Side-chain swaps in a minibinder against TsaB

The target is TsaB from Rhodobacterales, the type 1 dimerization subunit of the tRNA (adenosine(37)-N6)-threonylcarbamoyltransferase complex. The site is a mostly helical surface that mixes nonpolar side chains with charged ones.

Target sequence: MKCDQLGYRSKCLLAVDTSAANCAAAIFLNGKIFSTVKEMKKGQAEHLFDVIEDTLEQARVKKSQIDLIVVGIGPGNFTGIRIGLAAAKGLALSLKVPLSGVNSFQASLYGQSEYEVAAIQAPQNSYFLGTINGDFRTGHTRDSDAHECFADRPQSKKFIENMAKFGADLNCTLSQAIPLYIKAADAKPHNHEFSMIE

Starting minibinder, 80 residues: SKQAEIKMMGNLQKTIARTFEWLVKFLGLDVSKEEVNKYKNKLKDAYDEYVKENGEVADLLKKWSKVFEEFVLFFEKKVN

The two are predicted to dock like this:
Amino acid sequence: MKCDQLGYRSKCLLAVDTSAANCAAAIFLNGKIFSTVKEMKKGQAEHLFDVIEDTLEQARVKKSQIDLIVVGIGPGNFTGIRIGLAAAKGLALSLKVPLSGVNSFQASLYGQSEYEVAAIQAPQNSYFLGTINGDFRTGHTRDSDAHECFADRPQSKKFIENMAKFGADLNCTLSQAIPLYIKAADAKPHNHEFSMIE
Amino acid sequence: SKQAEIKMMGNLQKTIARTFEWLVKFLGLDVSKEEVNKYKNKLKDAYDEYVKENGEVADLLKKWSKVFEEFVLFFEKKVN
């Protein structure tokens, strides 16, 4: 089966994120969402697949039923993001399914029409600011009245569920999967302020 | 600093290598530890070269991605 060049509509989507101090997975299946989050500071590689398996069990889904994988691409923790990317890339290649990236702003803004901009905490008490369309810029430390309309990163369970829903709502273009080589949002700043983490 | 970068990439190398092990287990592949270690060693060799040559992170990530692709092709043959 080949994905249509005009778009691909997933029936069973797996979302994976390790951009924060956790392992998170969600399954979107026929309009229903199942998710698992396990908080941890270390050991994401060791536990991510257990979290994925738990989510598959909740959804009563076999690995072979997955037809799209989305993965968190940040901004967030540099090492964690690469763990998630490596796992998701390996799964997508092995299961022969498309892989698409969802950034932290998209996962934060999904379903929140009262906000245009999301704020993701960055080093040195600063914020990355972005929109659902992927526009990024570094921002100031959140002030009480400077940007009162910013959406904060949701709680971990909502974050991964939003990621799955965002992926499910979009027609995934085949071959537009995130290359493993792209600069993650937590890479050194250089030519794009929001794709970088200080 | 380059020292901090090298340390971070070394830790990442080990974590990615463990990801190979967990991927094999998760997919239930009939692949020996020796076969998995072959690809883990390729990740390590690329990292060692990166350190020795004072290389770029982007180049190392590209090499690791290629090792992932080789590994996937390897067990696709085993599955078929």

The binder lays helices 1 and 3 against the site, which lies mainly within target segments A45 to K63 and F78 to K96. All structures and outcomes here come from computed predictions, not measurements. Each variant is built on the running best and compared with it.

The first variant swaps W to E at position 22 and is predicted to bind far more tightly. In helix 1, both side chains lie against target E46 and F49. Elsewhere, binder R18 gains target A45 and binder F68 gains target K89, while binder T19 leaves target F49. Removing the bulky ring may let the helices settle better, though the contacts do not explain why an acid suits a spot beside target E46. The swap is kept.

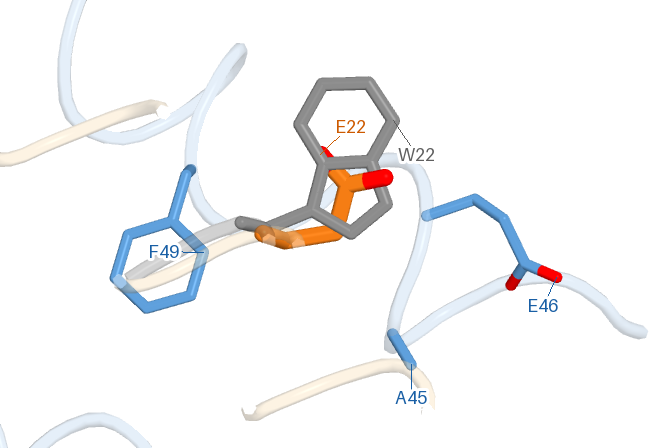
W to E at position 22, with the old side chain gray, the new one orange, and target A45, E46 and F49 blue. Dashes in these pictures mark polar contacts in a single prediction; only those that persist from model to model count as bonds in the text.

With R to I at position 18 and E to Q at position 76, the modelled interface improves. In helix 1, I18 stays against target A45 and E46 but gives up arginine's salt bridge to the latter. In helix 3, Q76 trades a salt bridge with target K96 for a hydrogen bond to the backbone of target L93. Those salt bridges appear dispensable, although neither swap can be credited separately. Both carry forward.

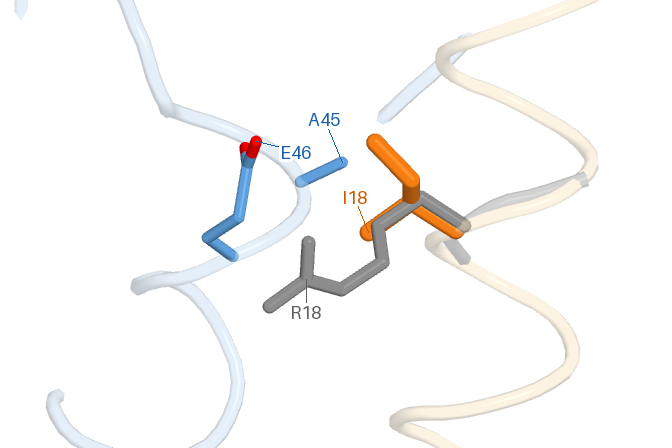
R to I at position 18, beside target A45 and E46.

Swapping F to E at position 26 is computed to be highly unfavorable. The helix 1 phenylalanine nestles among target F49, I52, E53, L56, K63 and L91, and with glutamate the binder can no longer be placed reliably. The likely cost is putting a charge into a largely hydrophobic pocket that the ring had filled. F26 stays.

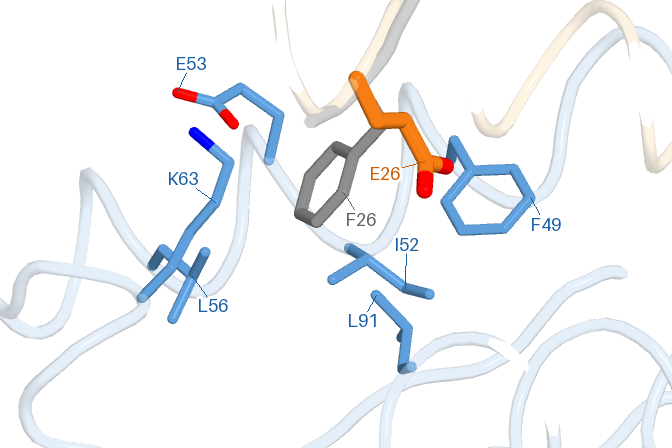
F to E at position 26, overlaid on the earlier pose, among target F49, I52, E53, L56, K63 and L91.

A variant with M to N at position 8 ranks about level with the running best. Methionine in helix 1 touches target F78, whereas the shorter, polar asparagine finds no lasting partner. Binder F75 picks up target S94, and binder F68 loses target K89 and G90. The methionine contact seems to matter little, and the swap is not kept.

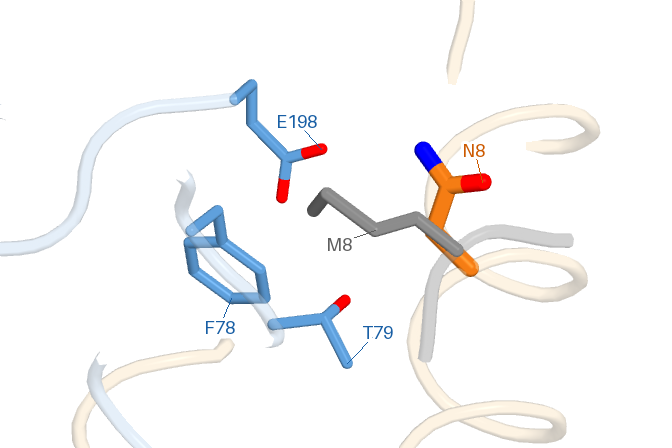
M to N at position 8, with target F78, T79 and E198.

Next come T to V at position 19 and F to V at position 68, and the design ranks higher. In helix 1, V19 keeps target A86 and A87 and adds A45; a methyl in place of a hydroxyl plausibly suits this alanine patch. In helix 3, the smaller V68 retains target K89 but lets go of A86 and G90, while binder V72 and F75 reach target S94. Either swap could be responsible, and both join the running best.

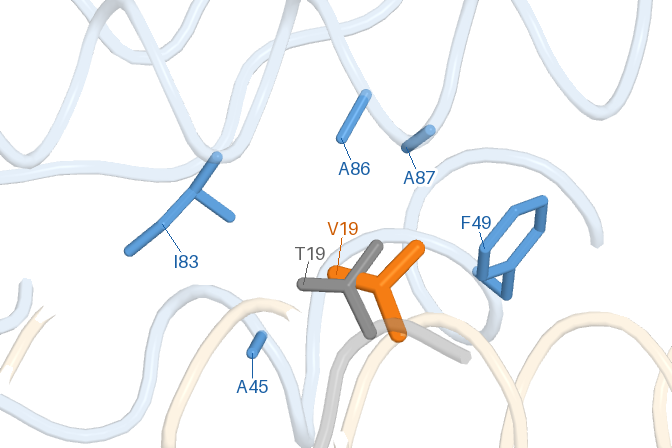
T to V at position 19, near target A45, A86 and A87.

Combining T to Y at position 15 with F to W at position 26 leaves predicted binding about the same. In helix 1, Y15 adds target T79 to the existing contact with I83. W26 occupies much the same pocket as phenylalanine and hydrogen-bonds to target E53. The pocket apparently accepts another aromatic ring, though opposing effects could be cancelling. Neither swap is retained.

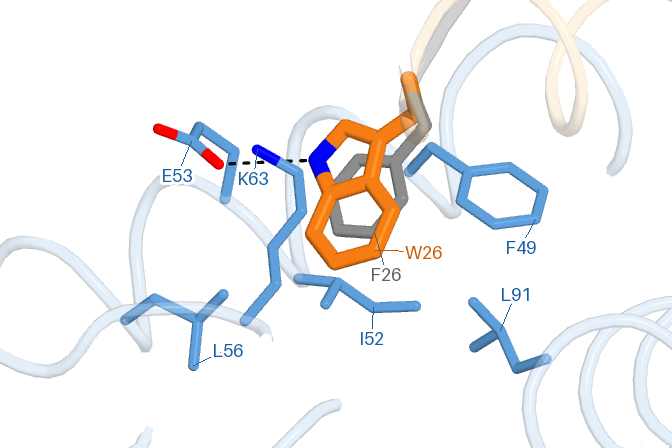
F to W at position 26, among target F49, I52, E53, L56, K63 and L91.

With I to L at position 18, L to M at position 61 and S to G at position 65, the modelled interface deteriorates. L18 loses target A45, and neighboring V19 loses target A86. In helix 3, M61 meets target R82 as leucine did. Serine 65 had hydrogen-bonded to target K89 and the backbone of target I197 and E198, whereas glycine only grazes K89. Lost bonds, glycine's poor helix propensity or the looser fit at 18 could each contribute. The running best stands.

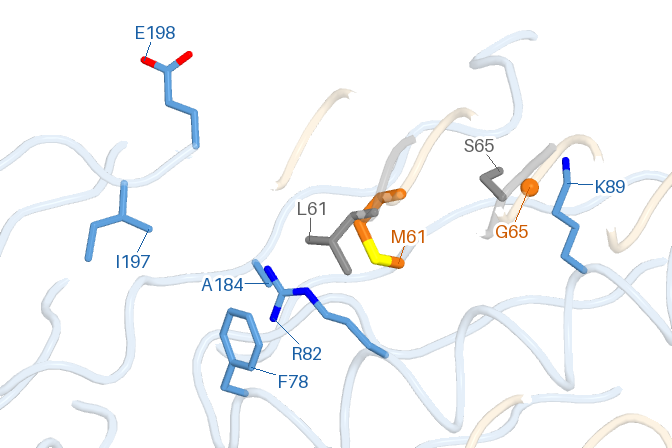
L to M at position 61 and S to G at position 65, with target R82, K89, I197 and E198.

The variant carrying L to F at position 12 and L to F at position 61 is predicted to bind far more weakly. Both rings, on helices 1 and 3 respectively, still meet target R82, but position 12 loses target T79 and binder E69 loses target K89. Larger, rigid side chains converging on the same arginine may crowd this end of the interface. Both leucines remain.

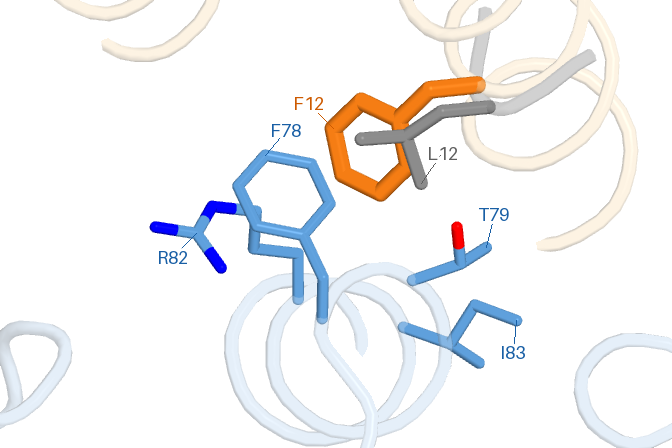
L to F at position 12, with target F78, T79, R82 and I83.

Swapping E to D at position 53 of the binder is computed to be roughly neutral. This residue sits in helix 2, and neither acid makes a persistent target contact, which probably explains why shortening it matters so little. The running best is unchanged.

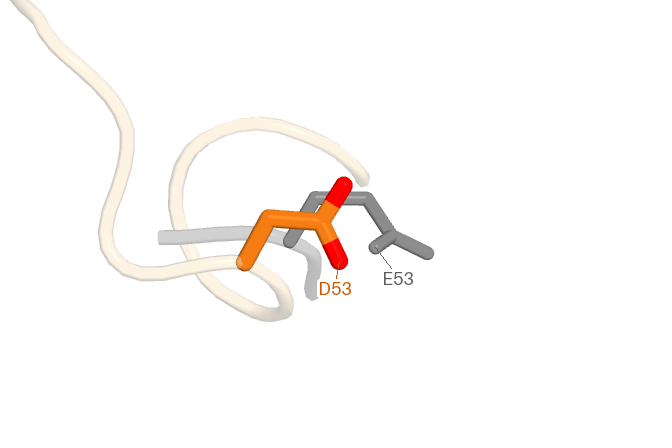
E to D at binder position 53, with no target residue near enough to draw.

Pairing M to N at position 8 with I to D at position 18 ranks far lower. N8 again gives up target F78, while D18 replaces isoleucine's contacts with a negative charge close to target E46. Binder F75 also loses target S94. Since N8 alone changed little in an earlier background, repulsion at position 18 is the likelier cause. Both swaps are dropped.

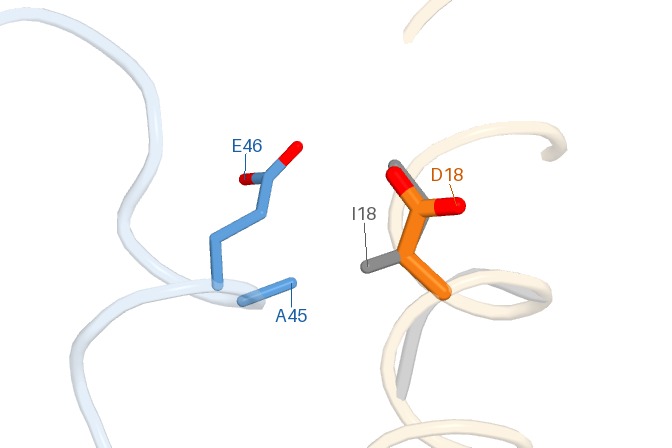
I to D at position 18, beside target A45 and E46.

After a swap of F to L at position 75, the modelled interface deteriorates sharply. The helix 3 ring rests against target S94, which leucine scarcely reaches. Binder L27 and Q76 gain contacts with target S94 and L93 respectively, but binder E22 leaves target E46, and binder S65 and E69 lose their interactions with target K89. These scattered changes suggest a shift in how the binder sits. The running best keeps F75.

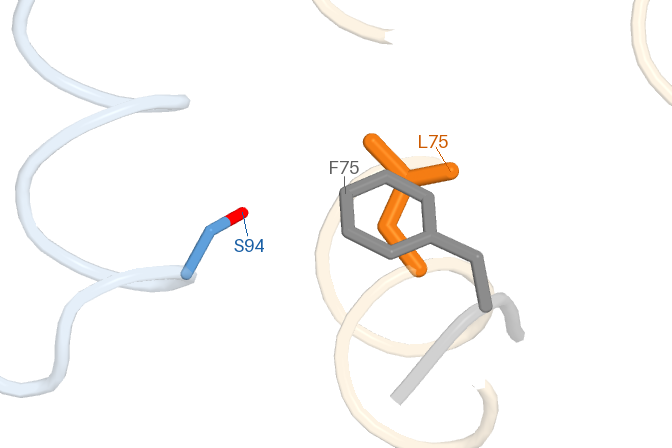
F to L at position 75, beside target S94.

Together, E to V at position 22 and V to L at position 72 are computed to be strongly unfavorable. V22 keeps target F49 but loses E46. In helix 3, L72 keeps target G90 and L93 while exchanging S94 for K89. New contacts form with target S94 and K96, yet binder F26 loses target L56 and binder S65 loses its bond to target K89. The longer leucine may prop the helices apart, though the swap at 22 could also be to blame. Neither is kept.

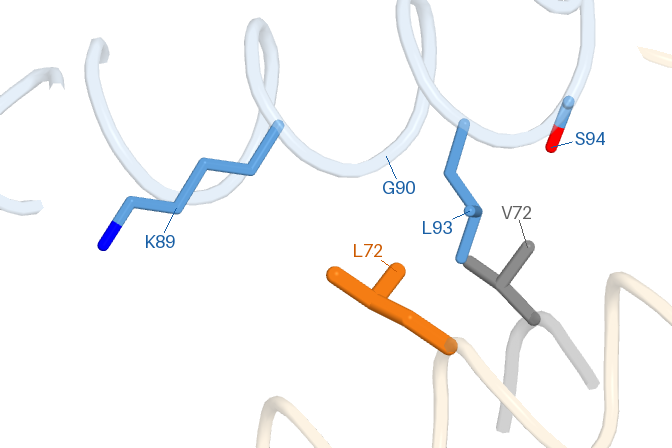
V to L at position 72, with target K89, G90, L93 and S94.

A variant with L to S at position 23, F to Q at position 26 and L to V at position 61 ranks much lower. Beforehand, L23 in helix 1 covers target F49, G90 and L91, F26 fills the adjoining pocket, and L61 meets target R82. Afterward there is no dependable pose to inspect. Making the hydrophobic center polar is a likely cause, in line with glutamate at 26, but the effects cannot be separated. The running best stands.

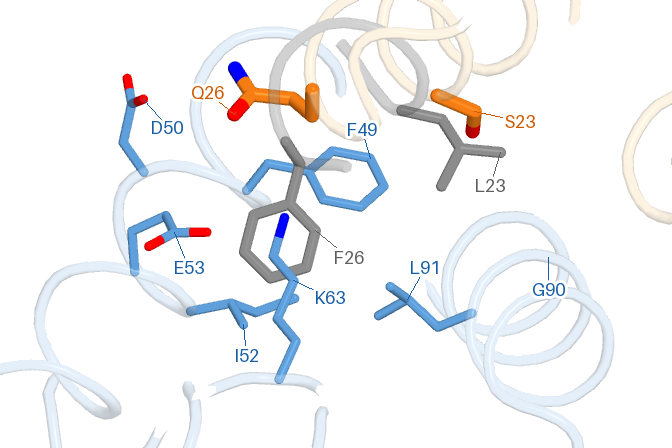
F to Q at position 26 and L to S at position 23, near target F49, I52, G90 and L91.

With M to I at position 8, V to G at position 72 and F to L at position 75, the design is predicted to bind more tightly. Each new residue makes only glancing contact: I8 with target F78 and T79, G72 with target G90, L93 and S94, and L75 with target S94. Meanwhile, the binder's F26 backbone hydrogen-bonds to target K63, V68 reaches target A86 and Q76 reaches target S94, although E69 loses its salt bridge to target K89. Less bulk may let helix 3 settle closer. L75 alone was strongly unfavorable, so its effect seems either to depend on its companions or to be outweighed by them. All three swaps carry forward.

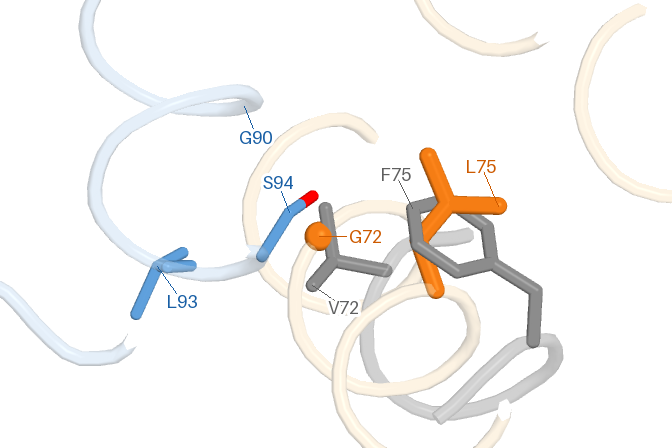
V to G at position 72 and F to L at position 75, facing target G90, L93 and S94.

Swapping T to F at position 15 leaves the ranking essentially unchanged. The ring keeps target I83 and adds T79, as tyrosine did, while binder E22 loses target E46. There seems to be room for an aromatic here but little to gain, and T15 stays.

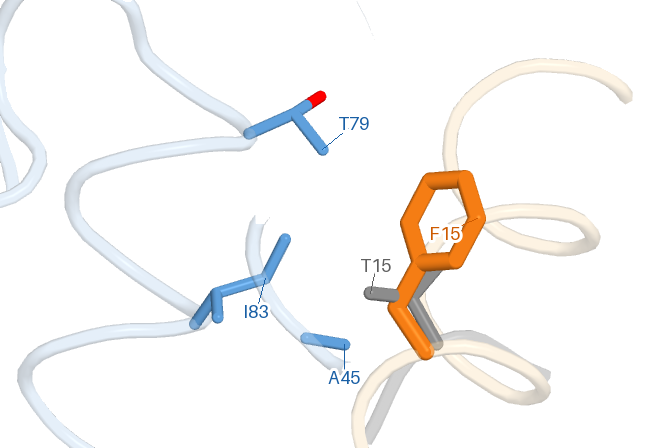
T to F at position 15, with target A45, T79 and I83.

The overall best is the variant that brings in I8, G72 and L75 on top of E22, I18, Q76, V19 and V68. It ranks far higher than the start, and its interface is predicted with confidence.

Final sequence: SKQAEIKIMGNLQKTIAIVFEELVKFLGLDVSKEEVNKYKNKLKDAYDEYVKENGEVADLLKKWSKVVEEFGLFLQKKVN

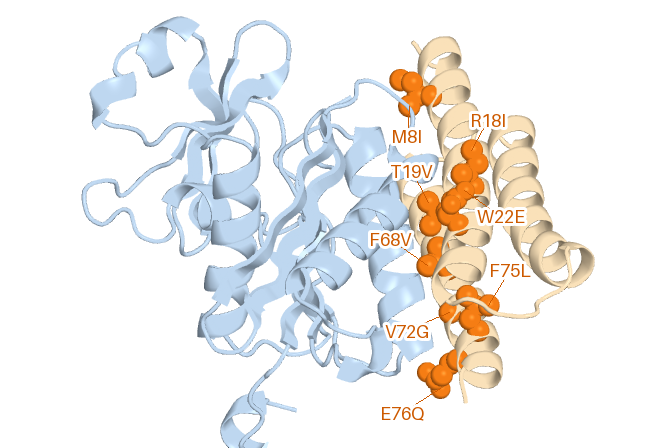
The final complex, with the target pale blue, the binder pale orange and side chains that differ from the start as orange spheres.

The predictions favor a hydrophobic face on helix 1: an aromatic at 26 in the pocket around target F49 and L91, leucine beside it at 23, valine at 19 on the alanine patch, and isoleucine at 18. At 22 they strongly prefer glutamate to tryptophan. The best-ranked design also has leucines at 12 and 61 against target R82, hydrogen bonds from S65 to target K89 and from Q76 to the target L93 backbone, and reduced bulk at 68, 72 and 75, best treated as a set.

They disfavor a charge at 26, an acid at 18, and leucine at 75 introduced alone. Combined swaps also caution against polar replacements at 23 and 26, paired rings at 12 and 61, glycine at 65, and extra bulk at 72. Binder positions 8, 15 and 53 appear tolerant of the changes tried.